User: The site I want to cover on this target, an AsnC family transcriptional regulator from Bacteroidales, poses a mixed problem. It has oily side chains that want burying, a strand edge with backbone groups open for pairing, and acidic residues that could repel a badly placed charge. How does a small binder satisfy all three?
Target sequence: METLDKIDLQILRVLQENARLTTKELAARVSLSSTPVFERLKRLEANGYIKKYMAIVDAEKLHQGFIVFCKVKMTRLNRDIAQDFSRIVQGIPEVTECYNISGSYDYLLKIHAKDMKHYQAFILNVLGTIEHLSSLESVFVMDELKHTYGIHF
Starting binder sequence: DTFDEIAAFFVSLAESLIADKKPGTITLGETPTRKSVSISYPNPGDPSITLTYALSVNKANKKRAKKMKKLMKKLRKLRKKLAKN

Backbone model:
Amino acid sequence: METLDKIDLQILRVLQENARLTTKELAARVSLSSTPVFERLKRLEANGYIKKYMAIVDAEKLHQGFIVFCKVKMTRLNRDIAQDFSRIVQGIPEVTECYNISGSYDYLLKIHAKDMKHYQAFILNVLGTIEHLSSLESVFVMDELKHTYGIHF
Amino acid sequence: DTFDEIAAFFVSLAESLIADKKPGTITLGETPTRKSVSISYPNPGDPSITLTYALSVNKANKKRAKKMKKLMKKLRKLRKKLAKN
Repeated sequence: METLDKIDLQILRVLQENARLTTKELAARVSLSSTPVFERLKRLEANGYIKKYMAIVDAEKLHQGFIVFCKVKMTRLNRDIAQDFSRIVQGIPEVTECYNISGSYDYLLKIHAKDMKHYQAFILNVLGTIEHLSSLESVFVMDELKHTYGIHF
Repeated sequence: DTFDEIAAFFVSLAESLIADKKPGTITLGETPTRKSVSISYPNPGDPSITLTYALSVNKANKKRAKKMKKLMKKLRKLRKKLAKN
């Protein structure tokens, strides 16, 4: 499938743990000099194996640790309605994840809020105004037991 | 405590539905390994809204399970009042 070699994979693994390494430090980790590591890194970025660099912030310390998964049922769903829903949700900052799912609901949203009061206002004033909604079911997160940001490979 | 916040909101919502004479459904679910409460209120012209809290009963959450039982007892009484609307 892909032409990534073992060094490319190791670069990706190291960056998943610490993307603030200098090129020199990264090169030391993979036993290469800086020039070939820099060239590999640019290729990985250009080919989309590395999508973006982001800081992971602690939502609880920012008082945004109230997490809700909201299951959404539409009254009807066609291509235009699905495209409109996706576009609208992409503009809603409280929604950090949105998935089209199988089963009795159409979408699953992950929402960060300050507390229950702010979540309820968000449901009424933001989500509840979206056209073609049949129902919204909120499932509250009580504990975050595991949340990793990297993937295993 | 997140549970206390959610529990207070469930009670407040049920009381508001009763006071305003609005339709609503309180559903209580209990098995040996799971407790759940749900409040649904259909609203013509708006989406139906359902708030659900469910808990798997295990050693790690015995205190929450006791609090849930108290919540369910209170909601059972409010469900009777709501049905009289």

Model: By dividing the work. Everything here, structures and outcomes alike, is computed, and no assay has tested any of it. In the starting model, the binder's helix 1 lays Thr2, Phe3, Ile6, Phe9 and Phe10 against the target's Phe66, Met116, Gln120, Phe140 and Met142. Its strand 3 pairs through the backbones of Ser48, Thr50 and Thr52 with the target's Ser134, Leu136 and Ser138. On helix 2, Arg64 forms a salt bridge with the target's Asp143. Glu5 is the oddity, sitting close to the target's like-charged Asp115. A candidate replaces the running best only if it is predicted to bind better.

User: Take Phe9 to Gly, Ser48 to Leu and Thr50 to Asn together. My colleague thinks this candidate binds more poorly than the running best. Is that the prediction?

Model: No, predicted binding is comparable, so the running best stays. Phe9 packs on the target's Met116 and Gln120; Gly9 has no side chain to do so, but its backbone hydrogen-bonds to Gln120, and the binder's Phe10 now reaches Met116. Leu48 loses Ser48's packing on Ser135. Both strand mutations keep their backbone pairing, which may be why little changes.

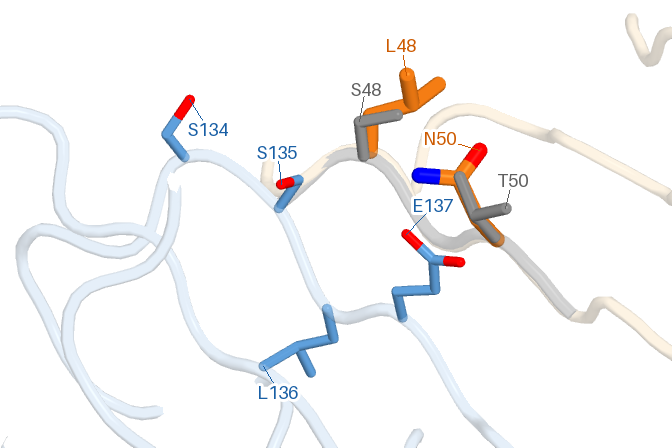
Thr50 to Asn and Ser48 to Leu beside the target's Ser134, Ser135, Leu136 and Glu137, with old side chains gray, new ones orange and target residues blue. Each close-up shows one of several predicted models, with close polar atoms joined by dashes; the text follows the consensus of the predictions, so the two can differ.

User: Is the candidate with Glu5 to Asp and Ser48 to Pro predicted to strengthen or weaken binding?

Model: Predicted to weaken it. The model finds no dependable docked arrangement, so there are no new contacts to compare. Ser48 had paired with the target's Ser134 and Leu136, and proline, lacking a backbone N–H, is a likely disruptor of such pairing. Asp5 keeps Glu5's charge on a shorter side chain, and its share of the loss is unknown.

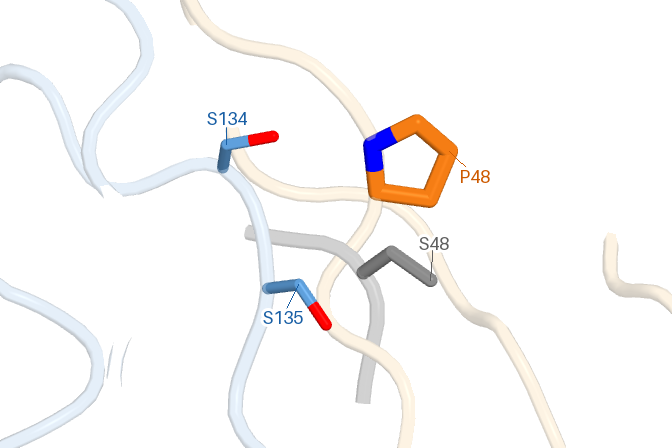
Ser48 to Pro beside the target's Ser134 and Ser135.

User: Real talk, are Ser48 to Asp and Arg64 to Lys bad news for predicted binding?

Model: Yes, predicted binding suffers, and again the docking is too uncertain to read contacts from. Before the change, Arg64 packs on the target's Met142 and bridges to Asp143. Lysine keeps the positive charge but lacks arginine's broad head group, which may matter here. Asp48 could equally be at fault; the pair doesn't separate them.

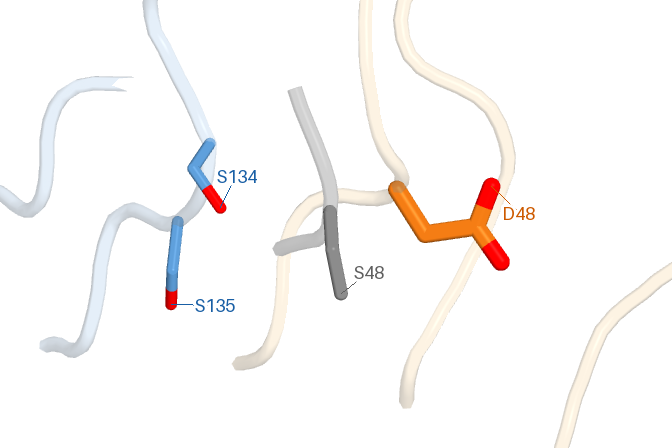
Ser48 to Asp beside the target's Ser134 and Ser135.

User: Evaluate three strand mutations made together: Ile49 to Met, Thr50 to Val and Leu51 to Ile.

Model: This candidate probably underperforms the running best, by prediction. Ile49 had packed on the target's Ile123, Thr50 on Glu137 and Leu51 on Phe140, with Thr50 also pairing through its backbone. The new residues are all nonpolar, as most of the old ones were, yet the model can't place the complex with confidence. Nothing in the contacts explains why.

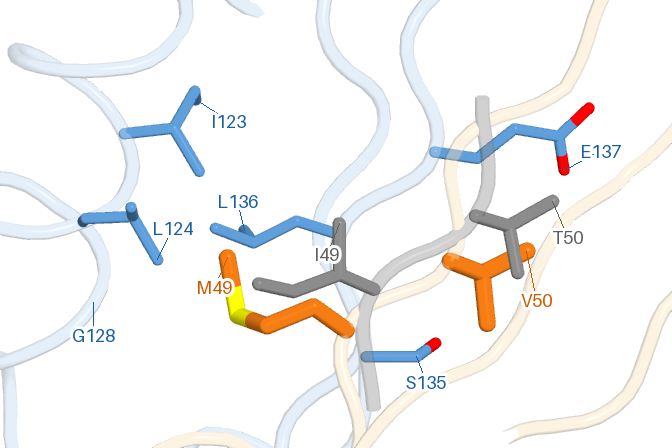
Thr50 to Val and Ile49 to Met near the target's Ile123, Leu124, Gly128, Ser135, Leu136 and Glu137.

User: Claim: with Phe3 to Tyr, Glu5 to Phe and Pro47 to Arg, the candidate is a better binder than the running best. Agree or disagree?

Model: Disagree; it is predicted to bind worse, without a trustworthy pose. Phe3 had packed on the target's Met142, and Pro47, in a loop, on Gly128 and Leu133. Arg47 brings a charge to that largely nonpolar spot, a plausible cost. Phe5 removes the like charge near Asp115, but any benefit from that doesn't rescue the trio.

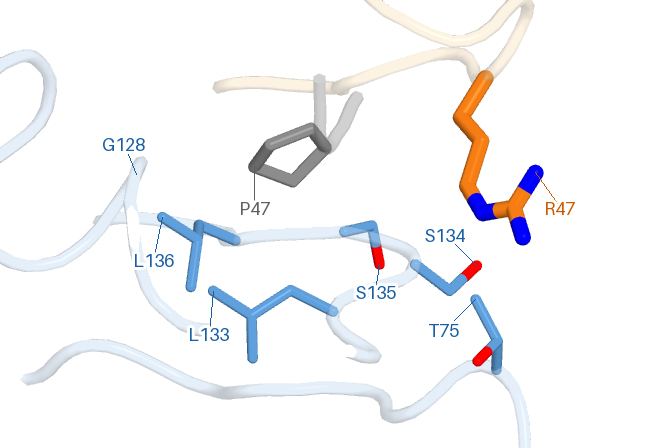
Pro47 to Arg, laid onto the earlier design's pose, near the target's Thr75, Gly128, Leu133, Ser134, Ser135 and Leu136.

User: Would Thr2 to Pro with Leu51 to Tyr tighten or loosen the predicted grip?

Model: Tighten it, by a large predicted margin, so Pro2 and Tyr51 carry forward. Leu51 touched only the target's Phe140; Tyr51 packs on Phe140, Met116, Tyr119 and Ser138. Its larger aromatic side chain probably covers more of the oily surface. Pro2 keeps Met142 but gives up Phe66, so the visible gain lies at 51, though the two mutations aren't tested apart.

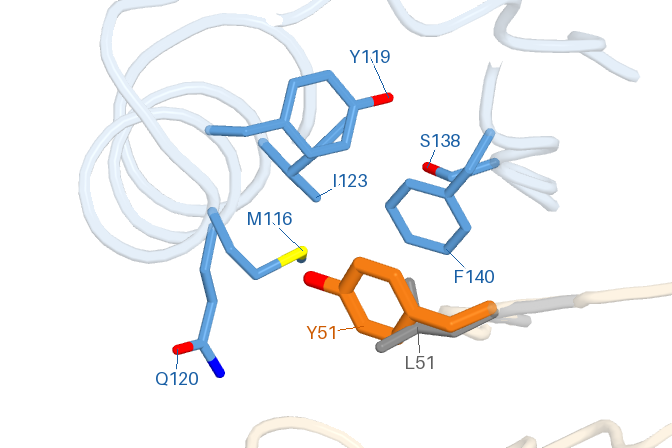
Leu51 to Tyr among the target's Met116, Tyr119, Gln120, Ile123, Ser138 and Phe140.

User: Next, Phe9 to Met, Pro47 to Ser and Ser48 to Asp. My colleague expects weaker binding than the running best. Is that right?

Model: Yes, the prediction agrees with your colleague. The contacts give little warning, though. Met9 keeps the target's Met116 and Gln120 and adds Phe140, while the binder's Phe10 loses Phe140. Ser47 still packs on Leu133, trading Ser135 for Ser134. Asp48 retains both backbone pairings, and the binder's Asn43 even gains a hydrogen bond to the backbone of Gly128. The cause stays open.

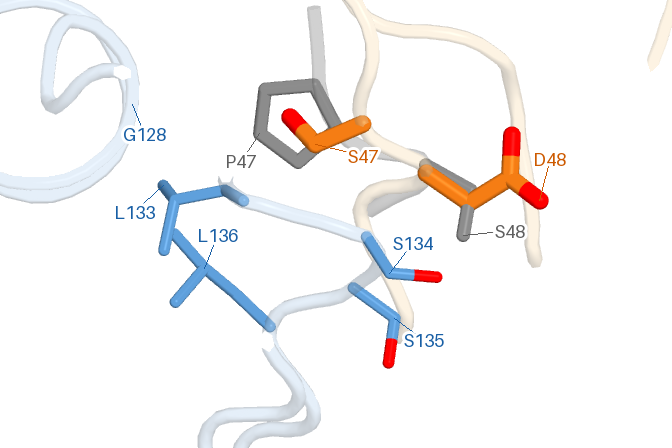
Pro47 to Ser and Ser48 to Asp beside the target's Gly128, Leu133, Ser134, Ser135 and Leu136.

User: Is Asp46 to Lys plus Thr52 to Val predicted to strengthen or weaken binding?

Model: Predicted to strengthen it, so Lys46 and Val52 join the running best. Thr52 hydrogen-bonds to the target's Glu137; Val52 loses that bond but still packs on Glu137 and pairs with Ser138 through its backbone. Valine is at home in strands, which may compensate. In its loop, residue 46 makes only glancing contact, with Leu133 before and Gly128 after, so its contribution is unclear.

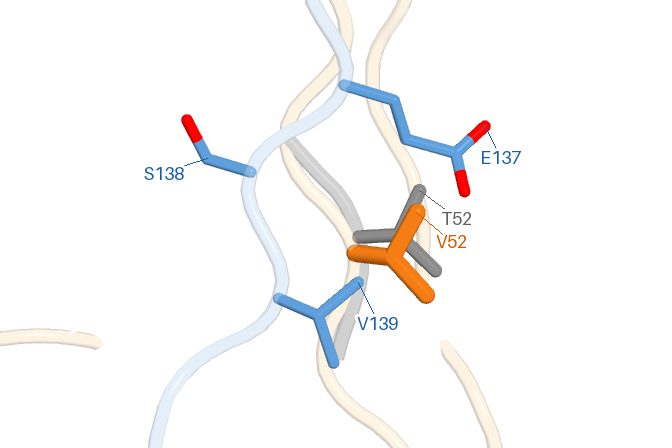
Thr52 to Val beside the target's Glu137, Ser138 and Val139.

User: Real talk, are Glu5 to His and Phe9 to Lys bad news?

Model: Yes, predicted binding suffers badly. In the running best, Glu5 packs on the target's Asp115 and Met116, and its side chain hydrogen-bonds to the backbone of Met116. His5 merely grazes Met116. Lys9 holds on to Met116 and Gln120 and gains a hydrogen bond to Gln120, while the binder's Tyr51 loses Tyr119. Losing Glu5's polar anchor is a likely part of the cost, despite its awkward charge.

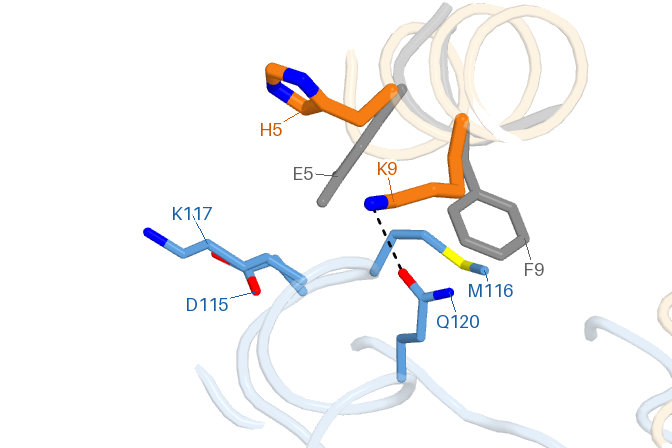
Phe9 to Lys and Glu5 to His near the target's Asp115, Met116, Lys117 and Gln120.

User: Evaluate Phe10 to Tyr with Val52 to Leu.

Model: It probably underperforms the running best, and the predicted drop is large. Tyr10 still packs on the target's Phe140. Leu52 keeps its backbone pairing with Ser138 but no longer packs on Glu137, and the binder's Ile49 loses Leu136. Leucine's different shape may disturb the strand's fit, but these modest losses hardly account for the size of the fall.

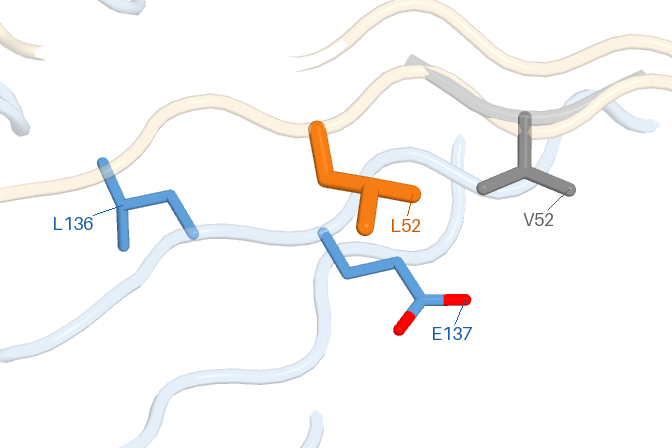
Val52 to Leu beside the target's Leu136 and Glu137, with the old binder laid onto the new pose.

User: Claim: Lys46 to Asp with Val52 to Ile makes a better binder than the running best. Agree or disagree?

Model: Disagree; it is predicted to bind worse. Asp46, the starting residue restored, brushes the target's Gly128 just as Lys46 does. Ile52 keeps both the packing on Glu137 and the pairing with Ser138. The only listed loss is the binder's Ile49 leaving Leu136, so the contacts offer no firm reason.

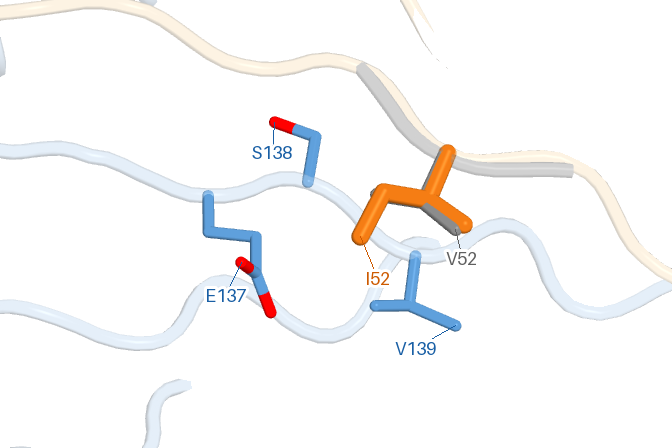
Val52 to Ile beside the target's Glu137, Ser138 and Val139.

User: Would Phe3 to Trp and Tyr53 to Asp tighten or loosen the predicted grip?

Model: Loosen it, severely, and the model no longer commits to a pose. Tyr53, on strand 3, had packed on the target's Met142, which Phe3 only grazed. Asp53 puts a small charged group where an oily methionine wants a nonpolar neighbour, a probable penalty. Trp3 may also contribute.

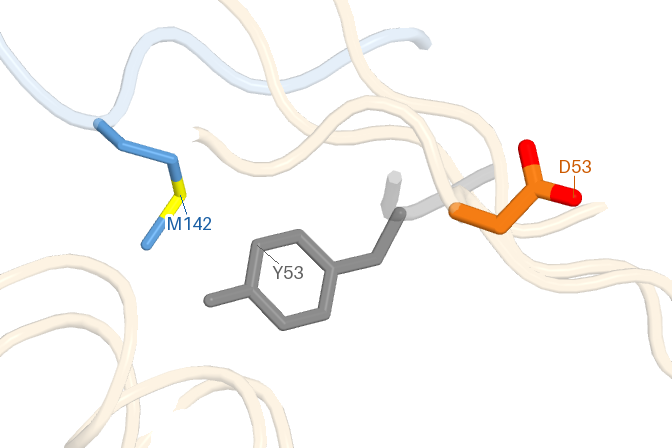
Tyr53 to Asp, laid onto the earlier design's pose, beside the target's Met142.

User: My colleague thinks Tyr51 to Leu with Tyr53 to Phe binds more poorly than the running best. Does the model agree?

Model: Yes, and the predicted deficit is large. Leu51 packs only on the target's Phe140, giving up Met116, Tyr119 and Ser138; the smaller side chain probably covers too little. Phe53 keeps Met142. Elsewhere the binder's Phe3 packs on Met142 and Tyr41 hydrogen-bonds to Gln120, but Ile49 loses Leu136.

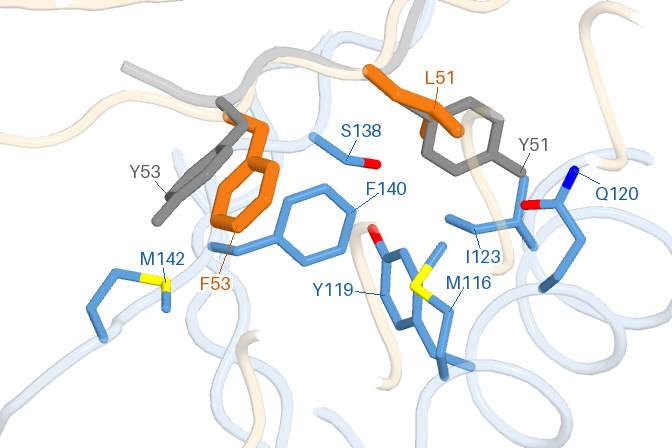
Tyr51 to Leu and Tyr53 to Phe among the target's Met116, Tyr119, Gln120, Ile123, Ser138, Phe140 and Met142.

User: Is the candidate with Asn43 to Arg, Tyr53 to Leu and Lys69 to Arg predicted to strengthen or weaken binding?

Model: Predicted to strengthen it, so all three mutations carry forward. Leu53 still packs on the target's Met142, suggesting that this spot needs a nonpolar side chain more than an aromatic ring. Arg43, in a loop, lightly touches Leu124 and Gly128, where Asn43 had no steady contact. Residue 69, on helix 2, has none before or after. The gain can't be assigned to any one of them.

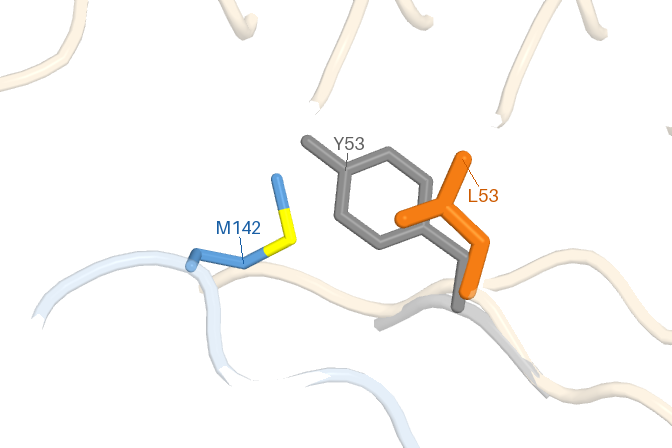
Tyr53 to Leu beside the target's Met142.

User: Real talk, are Phe3 to Leu and Pro47 to Phe bad news?

Model: No, neutral news: predicted binding is about the same, and the running best stays. Leu3 still packs on the target's Met142. Phe47 keeps Gly128, Leu133, Ser134 and Leu136, losing only Ser135. The binder's Ile49 does lose Ile123 and Leu136. Exchanging one nonpolar side chain for another at both sites may be why the balance holds.

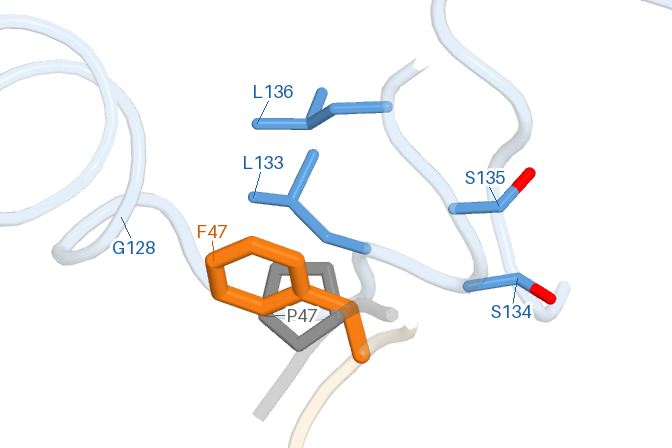
Pro47 to Phe beside the target's Gly128, Leu133, Ser134, Ser135 and Leu136.

User: Evaluate Glu5 to Ile, Ser48 to Ala and Arg64 to Tyr together.

Model: The candidate probably underperforms the running best. Ile5 barely reaches the target's Met116. Ala48 keeps the backbone pairing but loses the serine side chain's hydrogen bond to the backbone of Ser134. Tyr64 has no steady contact, whereas Arg64 packs on Met142, hydrogen-bonds to its backbone and bridges to Asp143. The binder's Pro2 and Pro47 lose packing too, though Ile49 gains Leu124. Lost polar anchoring is the likeliest theme.

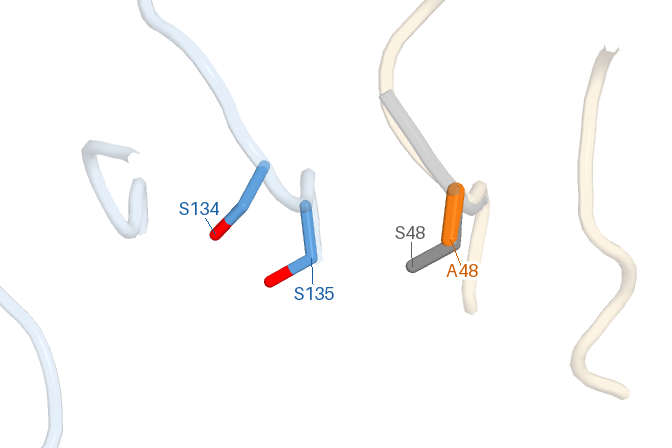
Ser48 to Ala beside the target's Ser134 and Ser135.

User: Claim: Glu5 to Trp, Ser48 to Lys and Arg64 to His improve on the running best. Agree or disagree?

Model: Disagree; predicted binding is worse. Trp5 packs on the target's Asp115 but loses Met116 and the hydrogen bond to its backbone. Lys48 keeps its pairing and gains Ser135, yet loses its side-chain bond to Ser134. His64 makes no steady contact, so the salt bridge to Asp143 goes, and the binder's Pro2 leaves Met142. As polar contacts vanish at all three sites, the blame can't be divided.

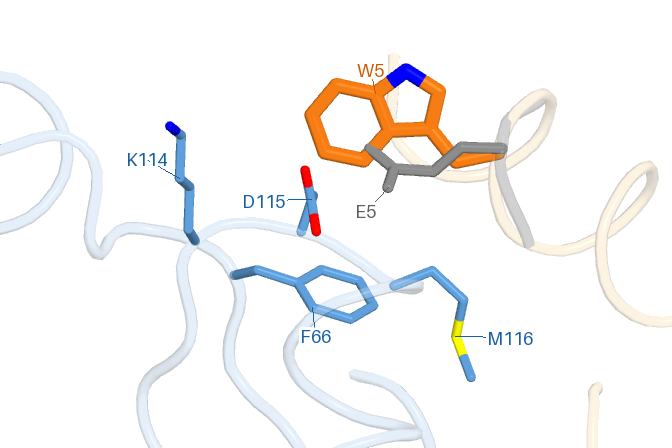
Glu5 to Trp near the target's Phe66, Lys114, Asp115 and Met116.

User: Would Phe3 to Ile, Glu5 to Asp and Tyr51 to Phe tighten or loosen the predicted grip?

Model: Loosen it. Ile3 still packs on the target's Met142, and Phe51 keeps all four of Tyr51's partners. The visible change is at 5: Asp5 only grazes Asp115 and Met116, without the hydrogen bond. Its shorter side chain probably falls short, though the lost tyrosine hydroxyl could also count.

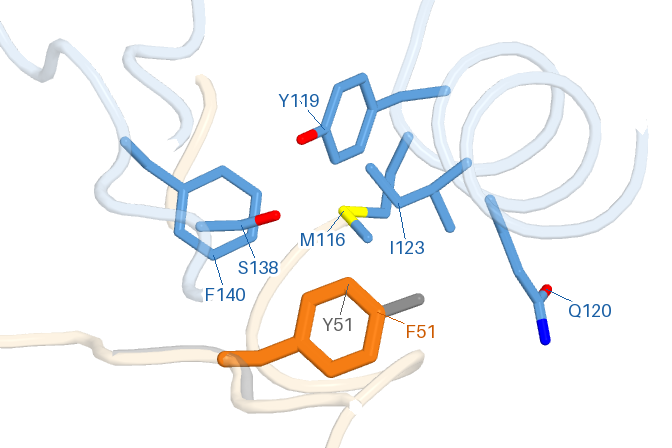
Tyr51 to Phe among the target's Met116, Tyr119, Gln120, Ile123, Ser138 and Phe140.

User: And Glu5 to Leu with Phe9 to Leu? My colleague expects poorer binding than the running best.

Model: The prediction sides with your colleague. Leu9 keeps the target's Met116 and Gln120, but Leu5 just brushes Met116 and cannot replace Glu5's hydrogen bond, a likely cause. The binder's Phe10 also loses Phe140, while Ile49 gains Leu124.

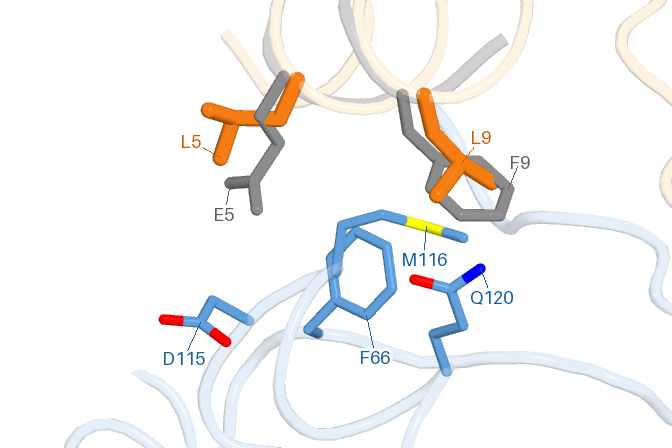
Glu5 to Leu and Phe9 to Leu near the target's Phe66, Asp115, Met116 and Gln120.

User: So which design stands as the overall best?

Model: The one carrying Pro2, Arg43, Lys46, Tyr51, Val52, Leu53 and Arg69, predicted to bind far better than the start.
Final binder sequence: DPFDEIAAFFVSLAESLIADKKPGTITLGETPTRKSVSISYPRPGKPSITYVLALSVNKANKKRAKKMRKLMKKLRKLRKKLAKN

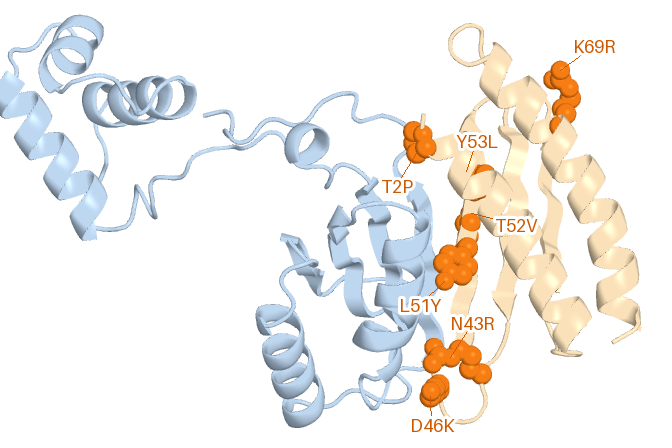
The whole final complex, target pale blue and binder pale orange, with the side chains that differ from the start as orange spheres.

User: What, then, does this target want from a binder?

Model: The predictions favor a broad aromatic residue at 51, spread over the target's Met116, Tyr119, Ser138 and Phe140; leucine there covers much less. They favor nonpolar side chains at 3 and 53 against Met142, where leucine serves well and aspartate looks risky. Position 47 tolerates proline or phenylalanine.

Strand 3 should keep its backbone pairing with Ser134, Leu136 and Ser138, so proline at 48 is best avoided. Valine is the favored choice at 52, although its rivals were only tried alongside other mutations.

Polar anchors matter too. Glu5 looks worth keeping despite Asp115, since every candidate replacing it is predicted to be weaker; so does Arg64, which meets Met142 and Asp143. Neither was changed alone, so both lessons remain provisional. Position 9 is less clear: glycine came through in an even trade, while methionine, lysine and leucine appeared in weaker combinations. Above all, good pairing isn't enough: several candidates keep it and are still predicted to lose ground.